Nanobody design against an Actinomadura LysR substrate-binding domain-containing protein

Target sequence: MAGGTPVWSEKNGSYVASRPSWKAPAEQIGTTRAVVRAAGPDGVALMPIAFMRIVPMLSADVHAVSPNHHYLSLVPAPPEFIEDRRLLNAAVRGPRSRKPGLEEFRRALGRVGVTVACTLPWDRRGIALLDAAGWTERKRIRMLVCSFPPKG

Starting nanobody, numbered sequentially along the chain: QVQLVESGGGLVQAGGSLRLSCAASGSIGSIEGMGWYRQAPGKERELVAAISSGGNIDYADSVKGRFTISRDNAKNTVYLQMNSLKPEDTAVYYCNFAIPLGDDDDGGFDFYWGKGTPVTVSS

The two are predicted to dock like this:
Amino acid sequence: MAGGTPVWSEKNGSYVASRPSWKAPAEQIGTTRAVVRAAGPDGVALMPIAFMRIVPMLSADVHAVSPNHHYLSLVPAPPEFIEDRRLLNAAVRGPRSRKPGLEEFRRALGRVGVTVACTLPWDRRGIALLDAAGWTERKRIRMLVCSFPPKG
Amino acid sequence: QVQLVESGGGLVQAGGSLRLSCAASGSIGSIEGMGWYRQAPGKERELVAAISSGGNIDYADSVKGRFTISRDNAKNTVYLQMNSLKPEDTAVYYCNFAIPLGDDDDGGFDFYWGKGTPVTVSS
């Protein structure tokens, strides 16, 4: 990153080298900020990737599910680490994505330690999967519908 | 360049109706979702209604039974029929299109917003 700290790109929803034409979408930032608040201290947020990529810019202690490793000693992650995150991402990507099976989804939520899981409002299959996993506490947070872990 | 153009807002008395339209101009690919959001002064923008490419619809509880969302895919246009309007529906209404950036595993969307159309419901 010589000469530039990675900056958030509004058009790509990702970190890019700095350039003057970048700008994060205000409503995506606002939505992500509200989900970070809902995740709680040391929370782990699952959202469509366009929102998860914003989390590191907004919080030091709330983490996105997305496996995002940038540096230098690239040790391959264990297969279950990658697979869990692929399953979780697919569950919330949108109504046309292939949804994971219930038991593998439930286990991934637990292994990753997800504290808030959000879908697009029209992703009925994603919402139904969260319901089936026992994540029935739900509220609308701006652009997303967010579900919370079952109590005890 | 995609531009969203809203129309149909205005001043109406409580109990009245308005029909909002939002059309995309320019060259756009497939549209995964279309929706209407609103923002009252001092409040955060909130979903009013959304419709997916597959016809799945979601409404905010506060508008269920009063508002109807529909889309015309041939015209890349989304509509919001607002009936039985109440003063608490007063807000700027924004349309939103969600366009996938790539295949399912790449994730992400471009979200395109209109400039907003004011709706004022007087008592």

All structures and binding outcomes here are computer predictions, and none has been measured in the laboratory.

1. The binder's Ala50 (CDR2) rests on target Trp122, and its Phe109 (CDR3) on target Leu120. What do Ala50Gly and Phe109Ser do? Predicted affinity holds steady, so the starting design remains the running best. Both smaller residues only graze the target, and binder Ala98 leaves Trp122. Binder Ser52 gains contact with target Pro95, which may compensate.

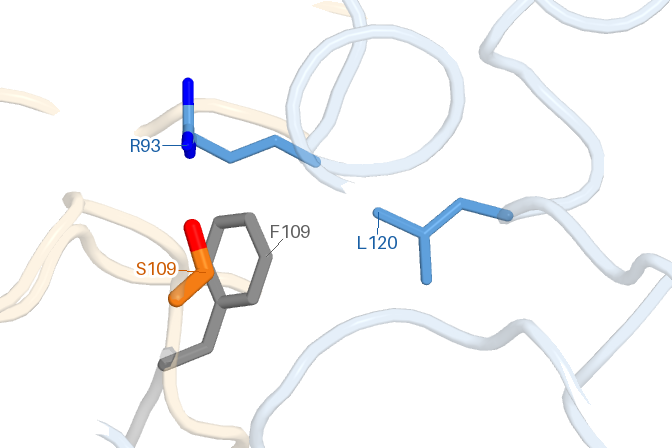
Phe109Ser near target Arg93 and Leu120, with the old side chain gray, the new one orange and target residues blue. The close-ups each come from a single predicted structure, whose polar contacts are dashed; the text goes by what most predictions agree on, which may be fewer bonds.

2. In CDR2, Asn56 lies against target Arg124, while Asp58 touches target Pro121 and forms a salt bridge with target Arg140. How does a candidate with Asn56Ser and Asp58Asn fare? It is predicted to bind more weakly. Ser56 still meets Arg124, and Asn58 hydrogen-bonds to Arg140 and the Pro121 backbone. These neutral bonds may not repay the lost charge pair.

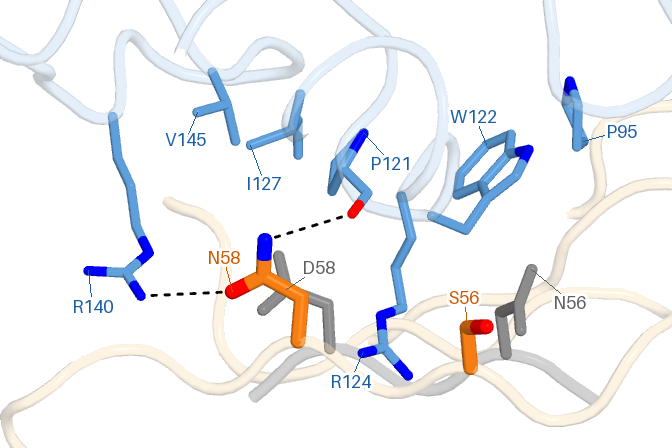
Asn56Ser and Asp58Asn near target Pro121, Arg124 and Arg140.

3. CDR3's Gly107 and Gly108 both brush target Ile49, and Gly107 also brushes target Arg93. What follows from Gly107Leu and Gly108Leu? Predicted affinity is about the same, and neither swap is kept. Leu107 settles against Arg93 and Leu108 against Ile49, but the binder shifts position, perhaps offsetting the added packing.

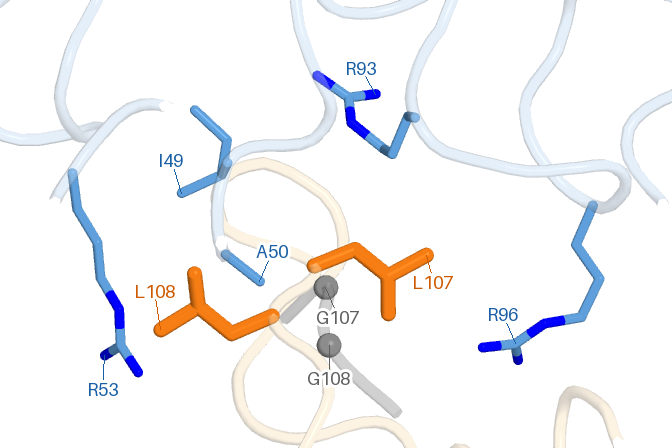
Gly107Leu and Gly108Leu near target Ile49 and Arg93.

4. Glu32 in CDR1 rests on target Pro95, and Asp58 pairs with target Arg140. What happens with Glu32Leu and Asp58Glu? Predicted affinity falls sharply. The model cannot place the binder reliably, leaving no contacts to interpret. Removing one acid or lengthening the other could be responsible.

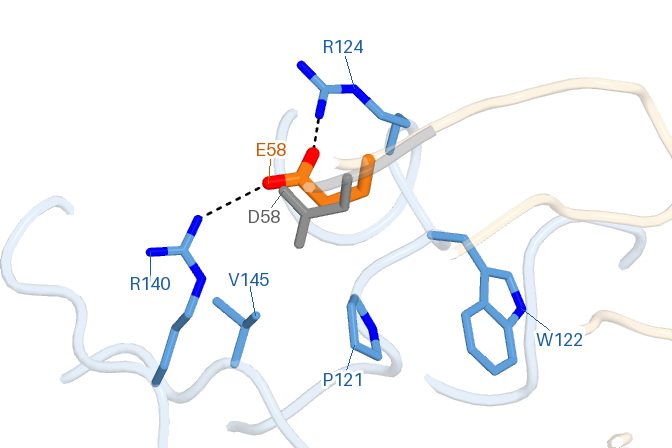
Asp58Glu near target Pro121 and Arg140.

5. Asp58 contacts target Pro121 and Arg140, whereas CDR3's Asp104 has no lasting partner. What is the effect of Asp58Asn with Asp104Glu? This candidate is predicted to bind more weakly. Asn58 again trades the salt bridge for hydrogen bonds, Glu104 stays unengaged, and binder Ala50 picks up Pro121. The lost charge is a plausible cause.

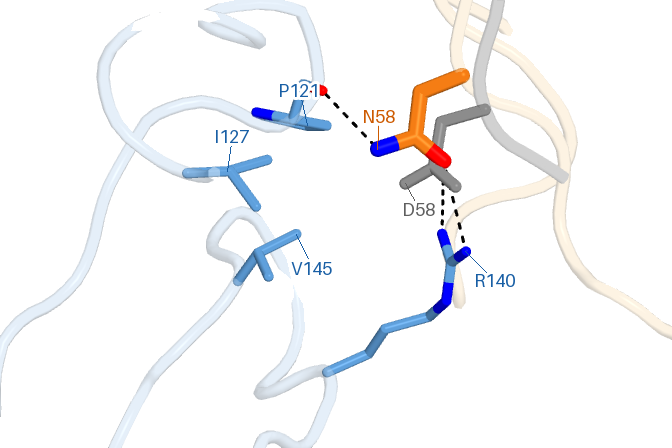
Asp58Asn beside target Pro121 and Arg140.

6. Phe111 in CDR3 nestles against target Gln28, Phe51 and Met143, while Glu32 touches target Pro95. Where do Glu32Leu and Phe111Met lead? They bring a large fall in predicted affinity, with no dependable binding geometry. Flexible methionine may fill this largely hydrophobic patch less well than a ring, but Glu32Leu also appeared in candidate 4.

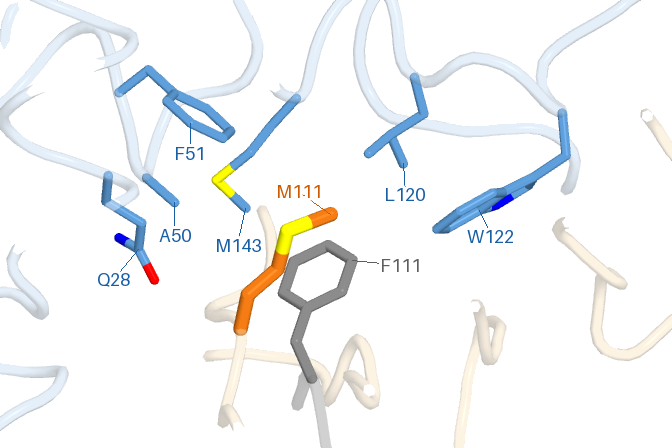
Phe111Met near target Gln28, Phe51 and Met143.

7. With Glu32 still on target Pro95 and Phe111 in that same patch, what about Glu32Tyr and Phe111Gln? The candidate is predicted to bind far more weakly, and its placement is uncertain. Polar glutamine seems ill suited to target Phe51 and Met143, although replacing Glu32 could account for the result too.

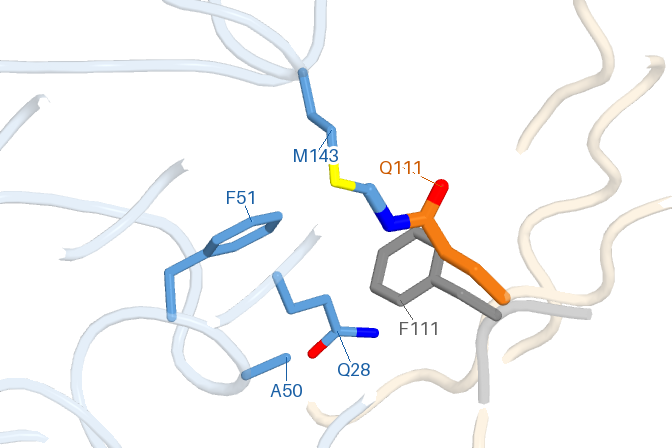
Phe111Gln near target Gln28, Phe51 and Met143.

8. Leu101 in CDR3 only skims target Asn12, and Asp58 holds target Arg140. How do Asp58Gly and Leu101Trp affect binding? Predicted affinity falls steeply, and no convincing complex emerges. Glycine gives up the whole side chain at 58, and tryptophan may be too bulky at 101; their effects cannot be separated.

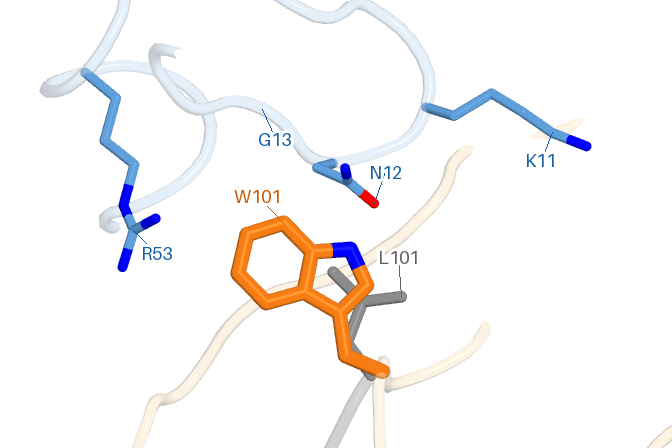
Leu101Trp, overlaid on the earlier design's pose, near target Asn12 and Arg53.

9. Gly102 in CDR3 makes no consistent contact, unlike Asp58 at target Pro121 and Arg140. What comes of Asp58Asn with Gly102Asp? Predicted affinity barely moves, and the start is still the running best. Asn58 hydrogen-bonds to the Pro121 backbone, Asp102 finds no partner, and binder Asp61 now forms a salt bridge with Arg140. That substitute acid may explain why Asp58Asn is tolerated here.

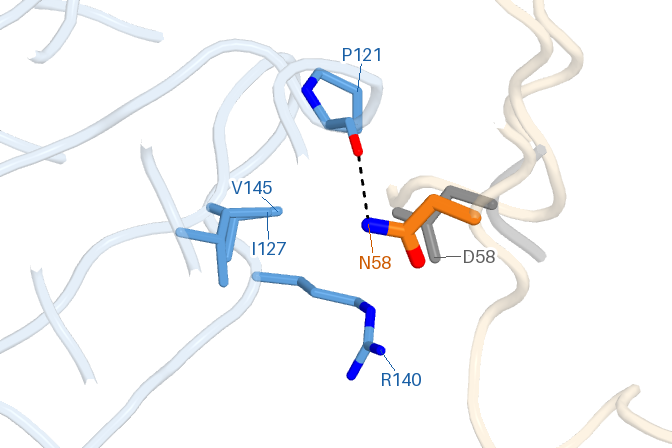
Asp58Asn near target Pro121 and Arg140.

10. Gly33 in CDR1 lightly touches target Trp122, as Leu101 does target Asn12. What do Gly33Ala and Leu101Tyr bring? Predicted affinity rises, and this candidate becomes the running best. Ala33 presses on Trp122, while Tyr101 lies against target Arg19 and His69 and hydrogen-bonds to the histidine. A ring tipped with a hydroxyl seems to suit these polar neighbors, though either swap could contribute.

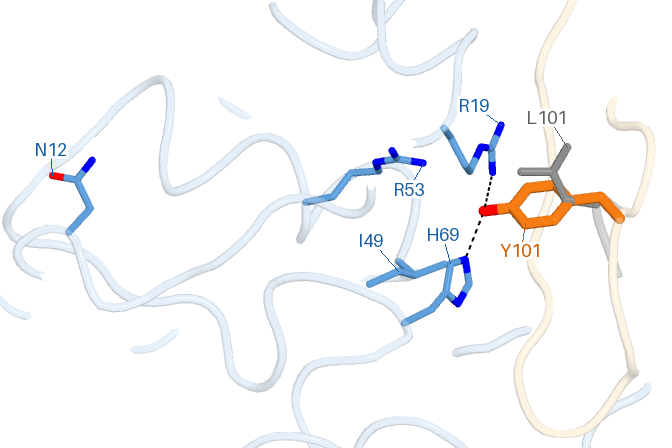
Leu101Tyr near target Asn12, Arg19 and His69.

11. In the new running best, Ala33 sits on target Trp122 and Phe109 on target Leu120. What is the result of Ala33Gly and Phe109Tyr? The candidate is predicted to bind more tightly and takes over as the running best. Tyr109 keeps Leu120 and adds target Gly94, and Asp104 gains a backbone hydrogen bond to target Arg93. Gly33 and Phe111 both ease off Trp122. Tyrosine may seat CDR3 better along this target loop, and the earlier alanine appears dispensable.

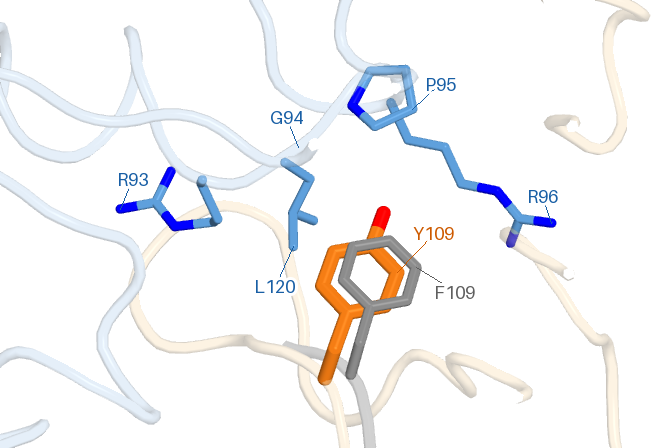
Phe109Tyr near target Arg93, Gly94 and Leu120.

12. Gly107 now skirts target Ile49, His69 and Arg93, and Tyr109 covers target Gly94 and Leu120. How does Gly107Leu with Tyr109Ile compare? Predicted affinity falls a long way. Leu107 gains packing and a backbone hydrogen bond with Arg93, but Asp104 loses its own bond there, and Ile109 hardly reaches the target. This CDR3 arrangement may depend on the tyrosine or the flexible glycine, although the starting design tolerated swaps at both positions.

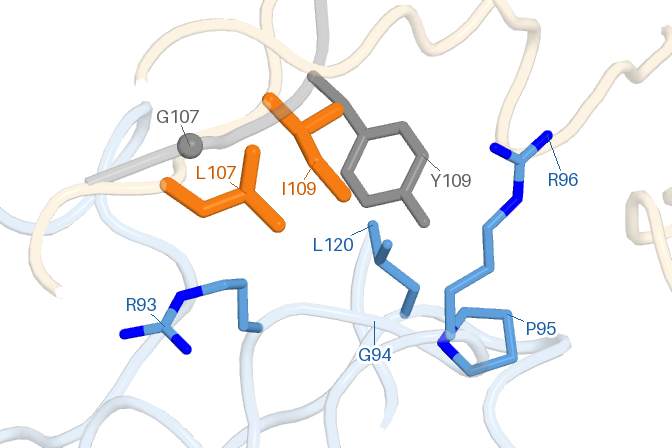
Gly107Leu and Tyr109Ile near target Arg93, Gly94 and Leu120.

13. Asp58 pairs with target Arg140, and Asp104 has its backbone hydrogen bond to target Arg93. What happens with Asp58Lys and Asp104Tyr? The candidate is predicted to bind much more weakly. Tyr104 keeps that bond and adds target Arg96, but Lys58 retains only target Pro121. Binder Tyr59 loses a backbone hydrogen bond to Arg140, and binder Glu44 and Tyr109 lose packing on target Arg142 and Gly94, respectively. Repulsion between lysine and Arg140 is a likely contributor.

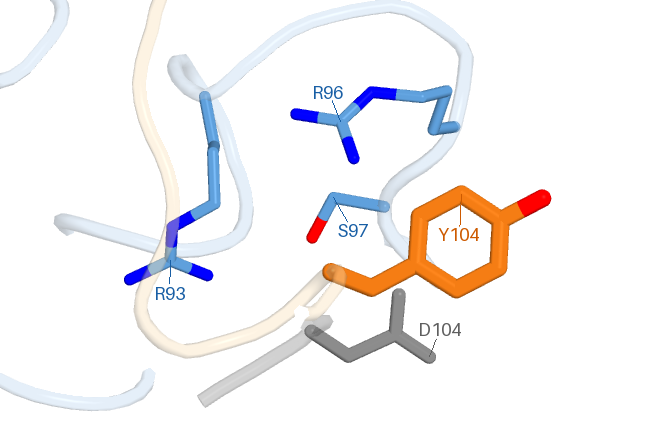
Asp104Tyr near target Arg93 and Arg96.

14. In the running best, Glu32 touches target Pro95 and forms a salt bridge with target Arg96, while CDR3's Ala98 rests on target Trp122. What do Glu32Ile and Ala98Pro do? A large fall in predicted affinity follows, with no trustworthy placement of the binder. Isoleucine cannot make the salt bridge, and proline may distort the base of CDR3; either could suffice.

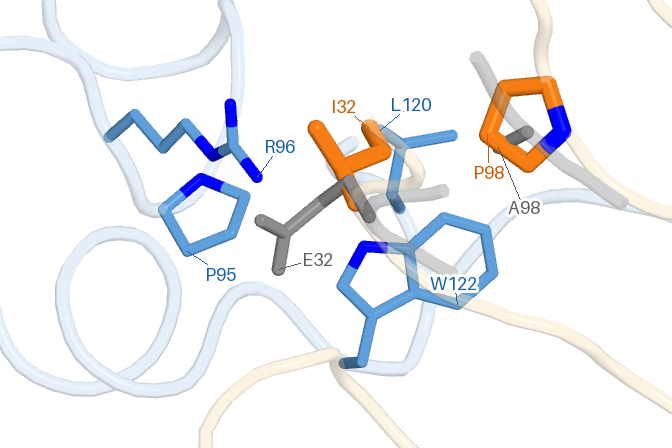
Glu32Ile and Ala98Pro, overlaid on the earlier design's pose, near target Pro95, Arg96 and Trp122.

15. In CDR3, Asp103 has no regular partner, and Asp106 brushes target His69 and His70. Do Asp103Arg and Asp106Thr change anything? Predicted affinity stays level, and the running best stands. Arg103 remains free, Thr106 grazes target His69 and Arg93, and binder Asp105 gains a backbone hydrogen bond to Arg93. These peripheral charges seem to matter little.

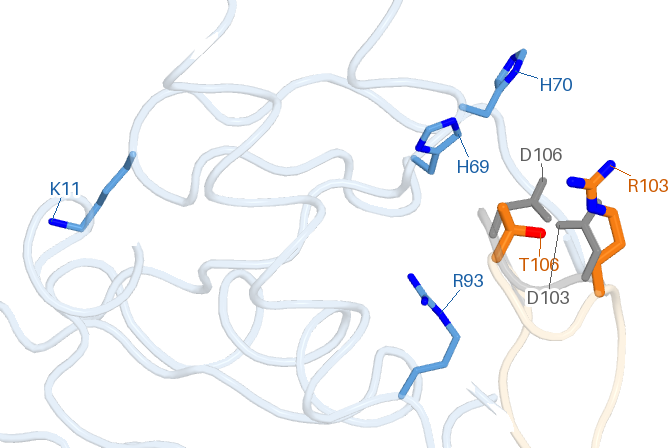
Asp103Arg and Asp106Thr near target His69, His70 and Arg93.

16. Also in CDR3, Asp105 makes slight contact with target Arg93, and Asp110 has no stable contact. How do Asp105Glu and Asp110Asn fare? Predicted affinity is essentially unchanged, so neither is kept. Glu105 makes a backbone hydrogen bond to Arg93, and Asn110 stays unengaged. The contacts do not explain why the added bond brings no gain.

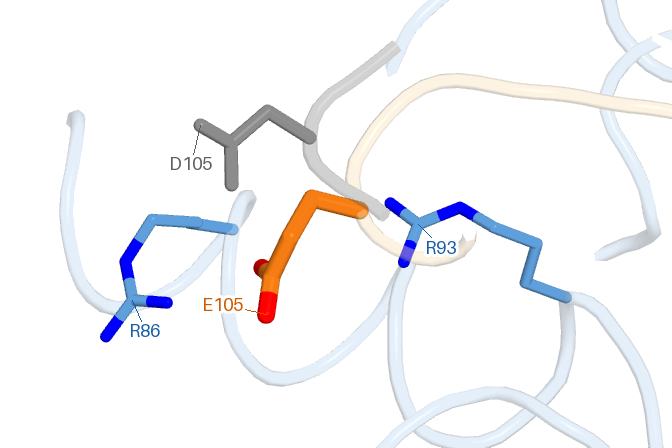
Asp105Glu near target Arg86 and Arg93.

The best design overall is candidate 11, which differs from the start by Leu101Tyr and Phe109Tyr and is predicted to bind far more tightly.

Final sequence: QVQLVESGGGLVQAGGSLRLSCAASGSIGSIEGMGWYRQAPGKERELVAAISSGGNIDYADSVKGRFTISRDNAKNTVYLQMNSLKPEDTAVYYCNFAIPYGDDDDGGYDFYWGKGTPVTVSS

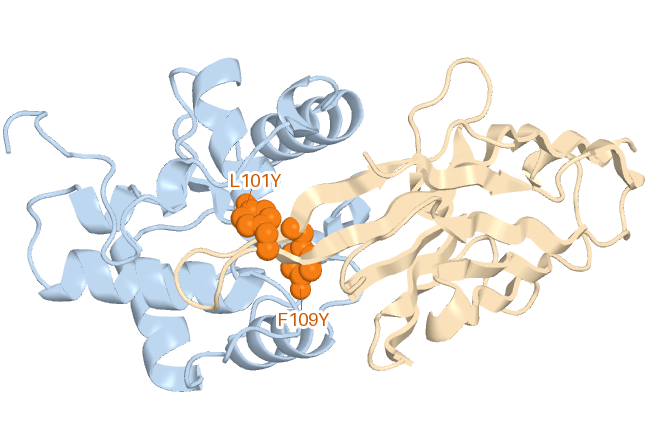
The final complex, with the target pale blue, the binder pale orange and the changed side chains as orange spheres.

The predictions favor a binder that combines aromatic packing with well-placed acids. In CDR3, that means Tyr101 at target His69, Tyr109 at target Gly94 and Leu120, and Phe111 against target Phe51 and Met143. Small binder residues Ala50, Ser52 and Ala98 fit around target Trp122. Acids meet the target's arginines: Glu32 at Arg96, Asp58 at Arg140 and Glu44 at Arg142. The untested framework contributes too, with Arg45 pairing with target Glu27, Leu47 on target Pro121, and Tyr37 and Trp113 on target Met143.

The predictions argue against leaving target Arg140 without an acidic partner, especially against putting a positive charge opposite it. They also discourage replacing binder Glu32, Phe111 or the acquired Tyr109, although those swaps were only tried in pairs. Extra contacts or altered charges at the tip of CDR3 offer no predicted gain in these candidates.